# An antibody Fv against a LysR-type helix-turn-helix protein

The surface covered by this binder was mostly helical, with a short stretch of strand at one edge, and it mixed acidic, basic and polar side chains with a few leucines. It belonged to a bacterial HTH LysR-type domain-containing protein, and the sequence may be just one domain of it.

Target: MLDFRMETFLTVCNDMNFTHAAEHLNLTQPAVSQHIKHLEKTYGTELFIRDKKKLRLTPAGEILRSALETMRNDENTLKNECRRV

Starting Fv: VH: DVQLQESGPSLVKPSQTLSLTCSVTGDSVASDRWSWIRKFPGNRLEYMGYVGIAGVPYYNPSLKSRISITRDTSKNQYYLDLNSVTTEDTATYYCANSSFNYWGQGTLVTVSA VL: DIVLTQSPATLSVTPGNSVSLSCRASQSVRTWLHWYQQKSHESPRLLIKYASHSESGIPSRFRGRGRGTRFRLSINSVETEDFGMYFCQQSYNKPYTFGGGTKLEIK

Backbone model:
């Protein structure tokens, strides 16, 4: 299972909207924003920017998104293999 | 408001390359992921892949490197190239945005001798 | 790949009655399951995202529920405009996959 802030990040990536992501996660919008700020501090770079009123992923954000998607695929495969004993 | 429209030939011969264009208005091809999806006869849908930010693509492994998805940010278009087609590639091809709430109208491509 | 199995394949209903469509995933997709409607000669239309969240402009008679491997789409008081194909789709693991569809037709 990915860190809960990483799930927040991936949910924002799918909606490009902090409020909608908060609704889907049963979190407040400020909590979503805090999760993203924590990740930006961790990786030392902005993951999202505003471009003409639209939320956009930065190049670093896309790198992180792709890496986390791969890790989620791999983690899910591992969990299924373990359940088969 | 985002609009997508597919264009390209409706008939392609086996062994040739299927090439399609998606024209996008109301959003930037440079700033997000942009997808291709196809629907086979019999209502089976297959996610084909996307081109993403900085032109980095993702391809469904089922397409075995026959697929290329590229973009031209100056024209605000992105493209599908599917090599070495067979009659099994006959389908309606759709372009769609990353959240799948905007789709093109679809274009039927028939692969036939 | 995650296989999505939709049932029934065809569902005949008289307008005004309610129906429920099923989607089962071969492994958990948590809540990353979405529902689409497709009428003849049209593109897919996103109805429900994340199992239960309606897309803007979708009539409230469409309701989604479920998580994990079992999901349902309910249509309360079916209208004539609702007839067509319904697909579920998962975005939890790449490649994204679609169910085989349920055809909703007039009885």
């Amino acid at each position: 299972m990915l860190d809960f802030r990483m799930e927040t990040f991936l949910t924002v990536c799918n909606d490009m909207n902090f409020t909608h992501a908060a609704e889907h996660l049963n979190l407040t919008q400020p909590a979503v924003s805090q999760h993203i700020k924590h990740l930006e501090k961790t990786y030392g770079t902005e993951l999202f920017i505003r471009d003409k009123k639209k939320l956009r992923l930065t190049p670093a954000g896309e790198i992180l998104r792709s890496a986390l998607e791969t890790m989620r695929n791999d983690e899910n495969t591992l969990k299924n293999e373990c359940r088969r004993v | 408001d985002v609009q997508l429209q597919e264009s390209g030939p409706s008939l392609v011969k086996p062994s040739q390359t299927l090439s399609l264009t998606c024209s996008v208005t109301g959003d930037s091809v440079a700033s997000d992921r942009w997808s291709w999806i196809r629907k086979f006869p019999g209502n089976r849908l297959e996610y084909m892949g996307y081109v993403g930010i900085a032109g980095v693509p993702y391809y469904n492994p089922s397409l075995k490197s026959r697929i290329s998805i590229t973009r031209d940010t100056s024209k605000n278009q992105y493209y599908l190239d599917l090599n070495s087609v067979t009659t099994e590639d006959t389908a309606t091809y759709y372009c769609a945005n990353s959240s799948f709430n905007y789709w093109g109208q679809g274009t039927l491509v028939t692969v036939s001798a | 790949d995650i296989v999505l199995t939709q049932s029934p394949a065809t569902l005949s209903v008289t307008p005004g009655n309610s129906v429920s469509l099923s989607c089962r995933a071969s492994q958990s997709v948590r809540t990353w399951l979405h529902w689409y409607q497709q009428k003849s000669h049209e593109s897919p239309r996103l109805l429900i995202k994340y199992a239960s969240h309606s897309e803007s402009g979708i009539p409230s008679r469409f309701r989604g529920r479920g998580r994990g491997t079992r999901f349902r789409l309910s249509i309360n008081s079916v209208e004539t405009e609702d007839f067509g194909m319904y697909f579920c789709q998962q975005s939890y693991n790449k490649p994204y996959t679609f169910g085989g569809g349920t055809k909703l037709e007039i009885k």

Every structure and outcome here was computed, and no affinity was measured. Heavy-chain residues carry the prefix H:, light-chain residues L:, and target residues none. Numbering runs sequentially along each chain instead of following an antibody scheme. Each mutant was built on the best design so far and compared with it.

## 1. L:H53F and L:K94L

L:H53 in CDR-L2 rested against H24. L:K94 in CDR-L3 lay along E69, formed a salt bridge with it and hydrogen-bonded to N73 through its backbone.

Predicted binding was on par with that of the starting design, which was kept. The phenylalanine covered E23 and H24, while the leucine retained the E69 packing and the backbone bond. The lost salt bridge was apparently either dispensable or offset.

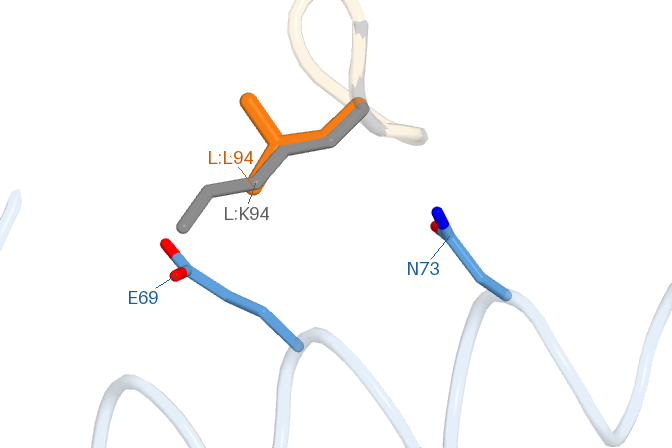
L:K94L beside target E69 and N73, with the old side chain gray, the new one orange and target residues blue. The close-ups each come from a single predicted structure, whose polar contacts are dashed; the text follows the consensus of the predictions, so the two can differ.

## 2. H:G26I and H:R33T

Both positions lay in CDR-H1. H:G26 had no lasting contact. H:R33 formed salt bridges with E62 and E69, hydrogen-bonded to S66 and lay against R65 despite their like charges.

This mutant should bind far less avidly than the best design so far. The isoleucine found no partner, and the threonine only hydrogen-bonded to R65. H:A54 gained a backbone bond to E62, but H:I53 lost its packing on E62, as did L:W32 on R72. A short, neutral side chain probably could not replace an arginine spanning the glutamates.

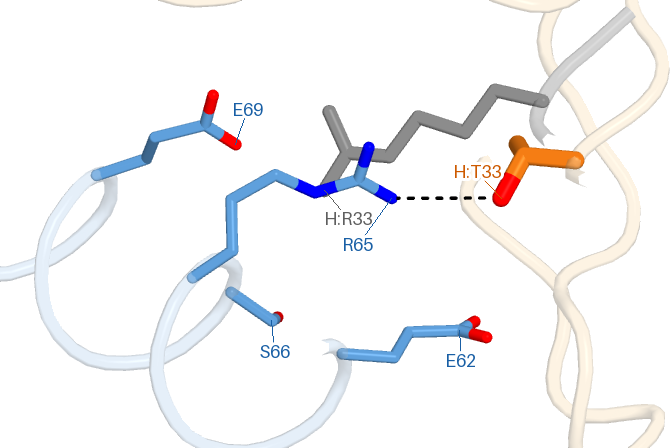
H:R33T with target E62, R65, S66 and E69.

## 3. H:R33K and L:Y92F

H:R33 linked E62, S66 and E69, while L:Y92 in CDR-L3 leaned on R72 and bonded to it through its backbone.

Predicted binding deteriorated sharply. The mutant could not be placed reliably on the target, so its contacts were unknown. Lysine preserves charge but lacks arginine's broad, flat array of hydrogen-bond donors, which may have mattered, although the tyrosine's hydroxyl was removed too.

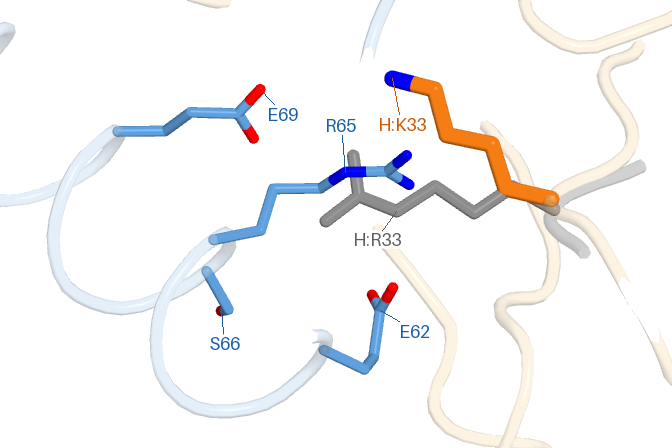
H:R33K with target E62, R65, S66 and E69.

## 4. H:S28Y and L:R30N

H:S28 in CDR-H1 only grazed R56. L:R30 in CDR-L1 rested on M1 and paired with E7.

Modelled engagement of the target persisted essentially unchanged, and neither mutation was kept. The tyrosine brushed K52 and R56, the asparagine brushed E7, and L:S28 gained a backbone bond to N76. The E7 salt bridge seemed to contribute little, unless the new contacts made up for it.

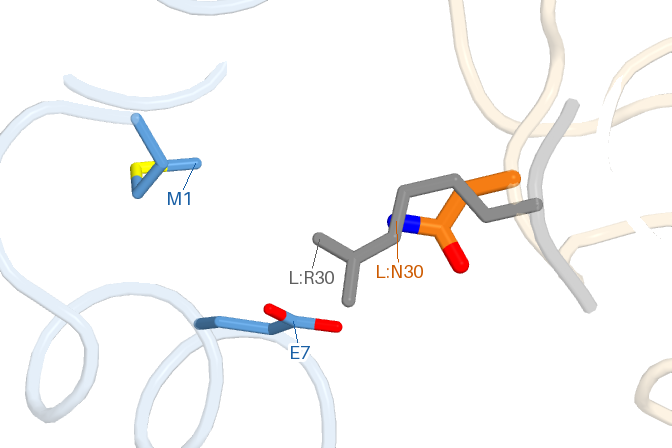
L:R30N with target M1 and E7.

## 5. H:R33Y and L:Q27E

H:R33 supplied a positive charge between E62 and E69. L:Q27 in CDR-L1 touched N80 and hydrogen-bonded to it.

The predicted binding of this variant was much weaker than that of the best design so far, and no trustworthy complex emerged. Tyrosine is large and can donate a hydrogen bond, but it cannot balance acidic neighbours. That was a plausible cause, though the added light-chain charge could have contributed.

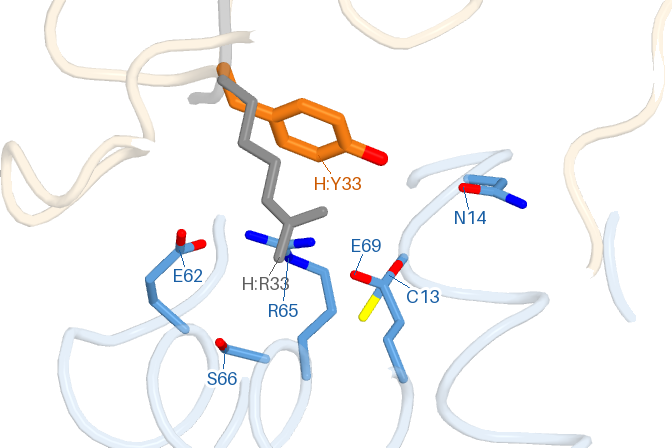
H:R33Y with target C13, N14, E62, R65, S66 and E69.

## 6. H:D27E and H:R33L

H:D27 in CDR-H1 formed salt bridges with K54 and R56 on the strand edge, while H:R33 paired with the helical E62 and E69.

The mutant was expected to bind far less avidly. The glutamate held only R56, and the leucine made glancing contact with L57 and R65. H:I53 and H:A54 gained backbone bonds to E62, though H:I53 no longer packed against it. Leaving the acidic patch without its positive partner seemed the greater cost.

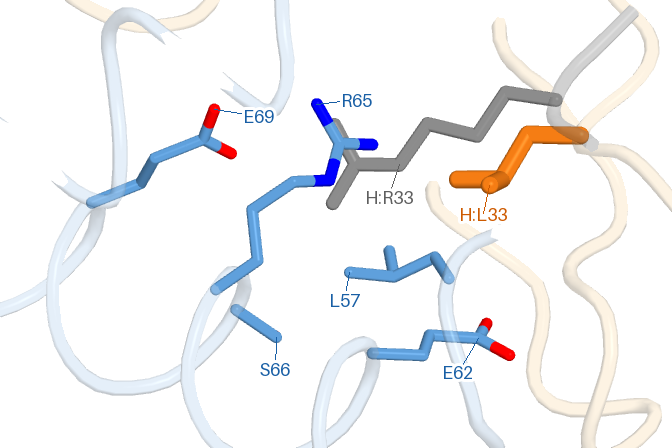
H:R33L with target L57, E62, R65, S66 and E69.

## 7. H:R33L and L:Y92F

Here the arginine bridging E62 and E69 was replaced together with the tyrosine lying against R72.

Computed binding again deteriorated greatly. The phenylalanine preserved both the packing and the backbone bond to R72, whereas the leucine merely skimmed L57, E62 and R65. H:I53 traded its E62 packing for a backbone bond there and contact with P59, and L:N93 lost its bond to N73. With the contacts of L:92 intact, the missing arginine was the likelier cause.

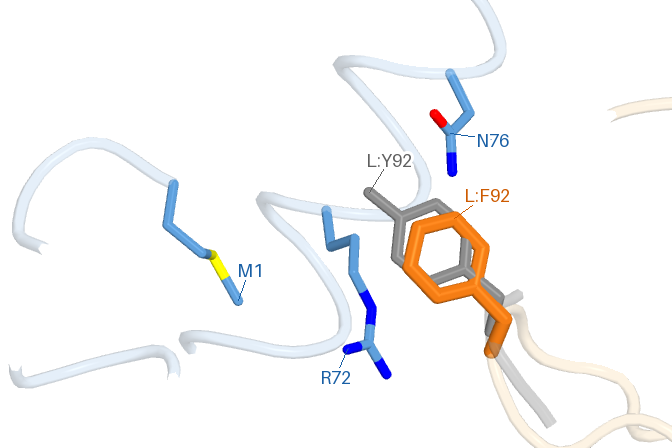
L:Y92F with target M1, R72 and N76.

## 8. H:D27Y and H:S31Y

These CDR-H1 residues both faced the strand edge, H:D27 pairing with K54 and R56, and H:S31 resting against R56.

Predicted engagement stayed at about the same level, so the starting design remained. H:Y27 only brushed K54, L55 and R56, but H:Y31 packed against R56 and hydrogen-bonded to it. L:W32 lost contact with R72. Aromatic rings suit arginine's flat guanidinium group, so H:Y31 may have offset the lost salt bridges.

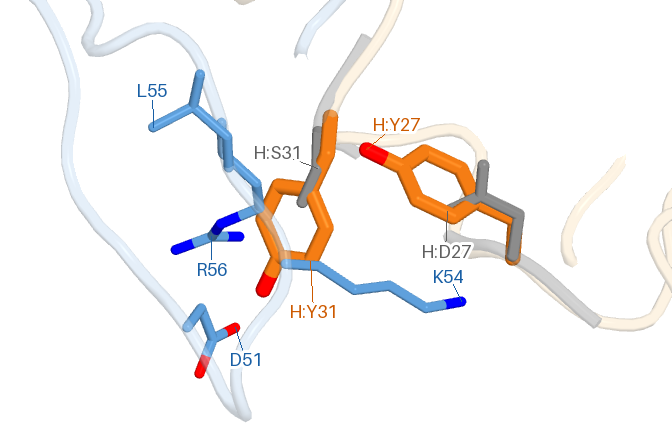
H:D27Y and H:S31Y with target D51, K54, L55 and R56.

## 9. H:R33Q and L:H53E

H:R33 held E62, S66 and E69, and L:H53 lay against H24.

Binding by this variant was predicted to be much weaker than that of the best design so far, and its position on the target was unresolved. Glutamine offers hydrogen bonds without arginine's charge or reach. A glutamate near E23 might also have been repelled, so the effects could not be separated.

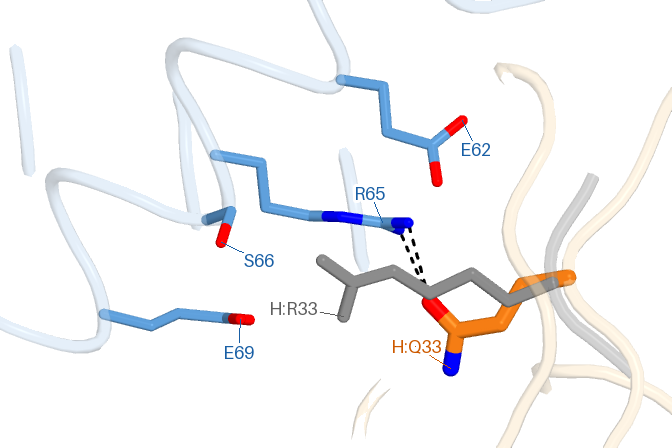
H:R33Q with target E62, R65, S66 and E69.

## 10. H:S28D and L:Y96H

Both original contacts were marginal: H:S28 with R56, and L:Y96 in CDR-L3 with E69.

This mutant should bind about as well as the best design so far, and it was not kept. Neither new side chain maintained a contact. Evidently, placing an acid near R56 did not ensure a salt bridge.

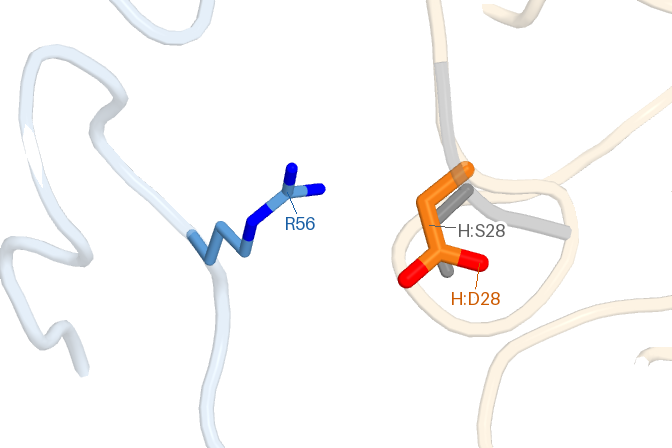
H:S28D with target R56.

## 11. H:D27G and L:K49L

H:D27 paired with K54 and R56, and the framework residue L:K49 paired with D15.

Predicted binding deteriorated, though less than in the H:R33 mutants. The glycine made no stable contact, and the leucine only grazed N14 and H24. Salt bridges had gone from separate parts of the interface with little in return. Mutant 8 had tolerated losing H:D27, which hinted at a role for L:K49, but it had also carried a possibly compensating tyrosine.

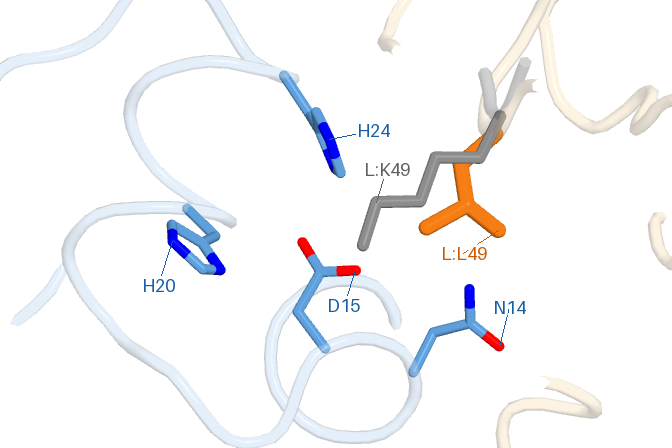
L:K49L with target N14, D15, H20 and H24.

## 12. H:S31Y and L:N93Y

H:S31 touched R56. L:N93 in CDR-L3 lay against N73 and N76 and hydrogen-bonded to both.

Modelled engagement intensified, and this became the best design so far. H:Y31 rested on R56, while L:Y93 spread across R72, N73 and N76, keeping a hydrogen bond to N76. H:D32 also gained a salt bridge with R65. The rings probably covered more surface while remaining compatible with polar neighbours, but neither mutation was tested alone.

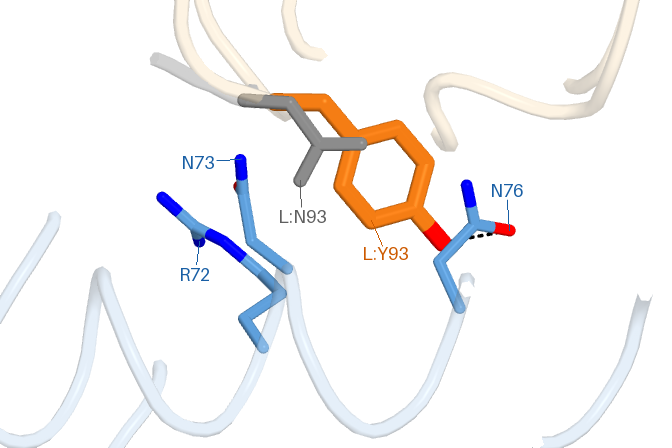
L:N93Y with target R72, N73 and N76.

## 13. H:D27E and H:S98N

In the design now carrying both new tyrosines, H:D27 still paired with K54 and R56. H:S98 in CDR-H3 had no persistent contact.

This variant's predicted binding was stronger than that of the best design so far, and both mutations were carried forward. The glutamate maintained the bridges to K54 and R56. The longer asparagine hydrogen-bonded to R65 and the C13 backbone, and neighbouring H:S99 bonded to the N14 backbone. Recruiting CDR-H3 was a plausible explanation, though a contribution from the glutamate could not be excluded.

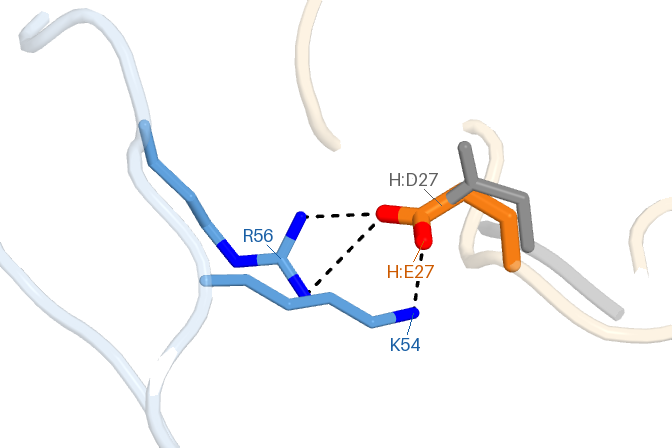
H:D27E with target K54 and R56.

## 14. H:S28D and L:K94L

H:S28 now had no regular partner. L:K94 still packed and paired with E69, with its backbone bonded to N73.

The mutant was expected to bind much as mutant 13 did, and was set aside. The aspartate stayed unengaged, and the leucine preserved the packing and backbone bond. Both the L:K94 salt bridge and that between H:D32 and R65 disappeared, suggesting that neither was essential.

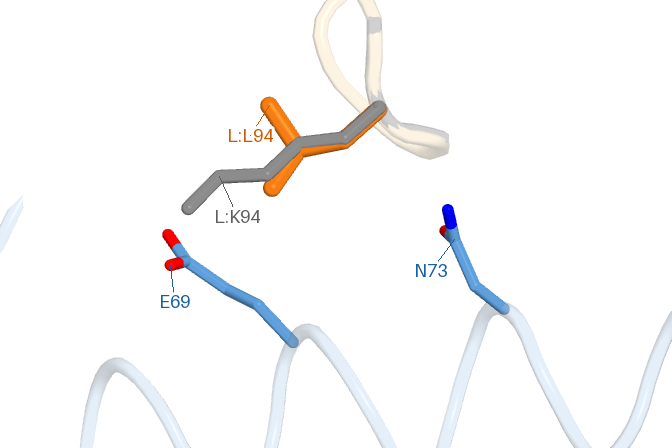
L:K94L with target E69 and N73.

## 15. H:N98Y and L:Y92L

H:N98 bonded to R65 and the C13 backbone, while L:Y92 held R72 through packing and a backbone bond.

Predicted binding deteriorated steeply, and no dependable binding arrangement was found. A bulky tyrosine may not have fitted where the small amide did, or leucine may have been a poor substitute for the ring against R72.

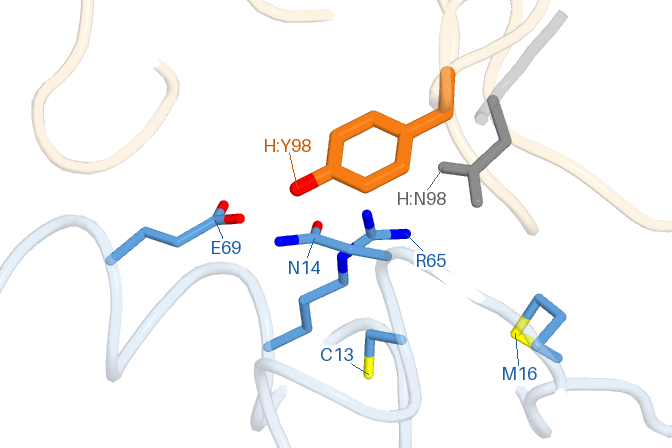
H:N98Y laid onto the earlier design's pose, with target C13, N14, M16, R65 and E69.

## 16. L:S52K and L:K94L

L:S52 in CDR-L2 had no sustained contact, and L:K94 engaged E69 and N73.

Computed engagement held roughly steady, leaving mutant 13 in place. The new lysine just reached N26, the leucine again kept everything but the salt bridge, and H:N98 gained a bond to the N14 backbone. L:52 appeared too peripheral to add much.

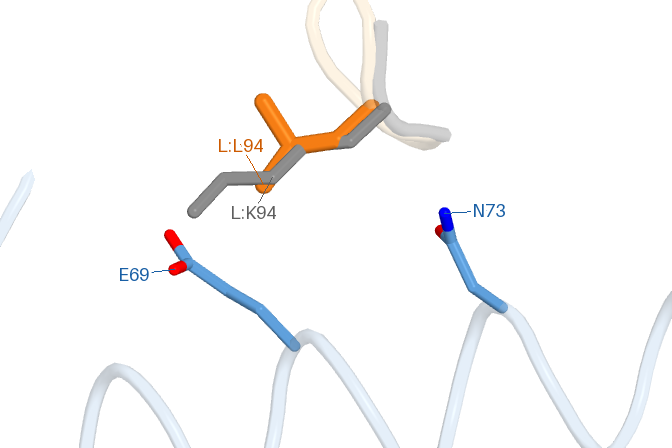
L:K94L with target E69 and N73.

## 17. L:R30S and L:K94L

L:R30 formed a salt bridge with E7, as L:K94 did with E69.

Predicted binding was on par with that of the best design so far, and the mutations were not adopted. The serine hardly reached E7, while the leucine retained the E69 packing and N73 backbone bond. Both salt bridges seemed expendable, perhaps because exposed ion pairs gain little over being solvated by water.

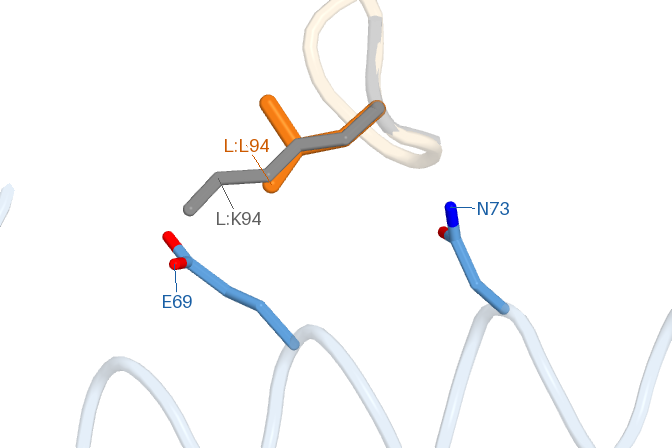
L:R30S's companion mutation L:K94L, with target E69 and N73.

## What the predictions favored

The best design overall was mutant 13, carrying H:D27E, H:S31Y, H:S98N and L:N93Y. Its interface was modelled with confidence, and it was predicted to bind far better than the starting Fv.

Final Fv: VH: DVQLQESGPSLVKPSQTLSLTCSVTGESVAYDRWSWIRKFPGNRLEYMGYVGIAGVPYYNPSLKSRISITRDTSKNQYYLDLNSVTTEDTATYYCANNSFNYWGQGTLVTVSA VL: DIVLTQSPATLSVTPGNSVSLSCRASQSVRTWLHWYQQKSHESPRLLIKYASHSESGIPSRFRGRGRGTRFRLSINSVETEDFGMYFCQQSYYKPYTFGGGTKLEIK

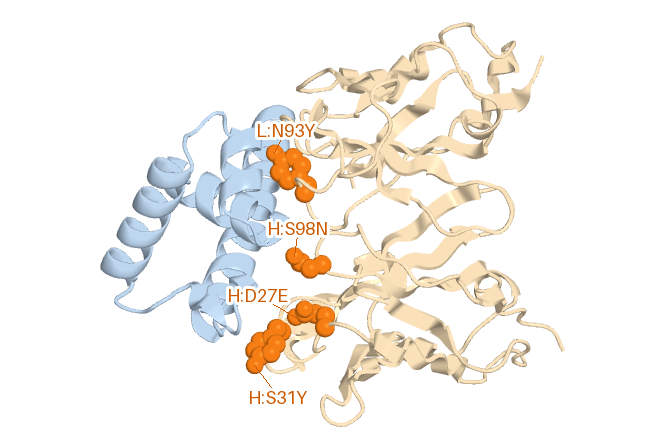
The final complex, with the target pale blue, the binder pale orange and side chains that differ from the start as orange spheres.

Above all, the predictions favored arginine at H:33, spanning E62, S66 and E69. Every mutant replacing it fared far worse, even with lysine, although each also carried another mutation.

Around that centre, they favored tyrosines at H:31 against R56 and at L:93 across R72, N73 and N76, together with an acid at H:27 facing K54 and R56 and a small amide at H:98 reaching R65 and the C13 backbone. These gains came in pairs, so individual credit remained uncertain. A ring at L:92 against R72 and lysine at L:49 opposite D15 appeared worth retaining. H:I53, L:W32 and L:Y50 supplied packing but were never varied.

The predictions were largely indifferent to the substitutions tried at H:28, L:30, L:52, L:94 and L:96, so salt bridges were not equally valuable. They argued against replacing H:R33, against removing the H:27 and L:49 charges together, and against combining a bulky H:98 with loss of the L:92 ring.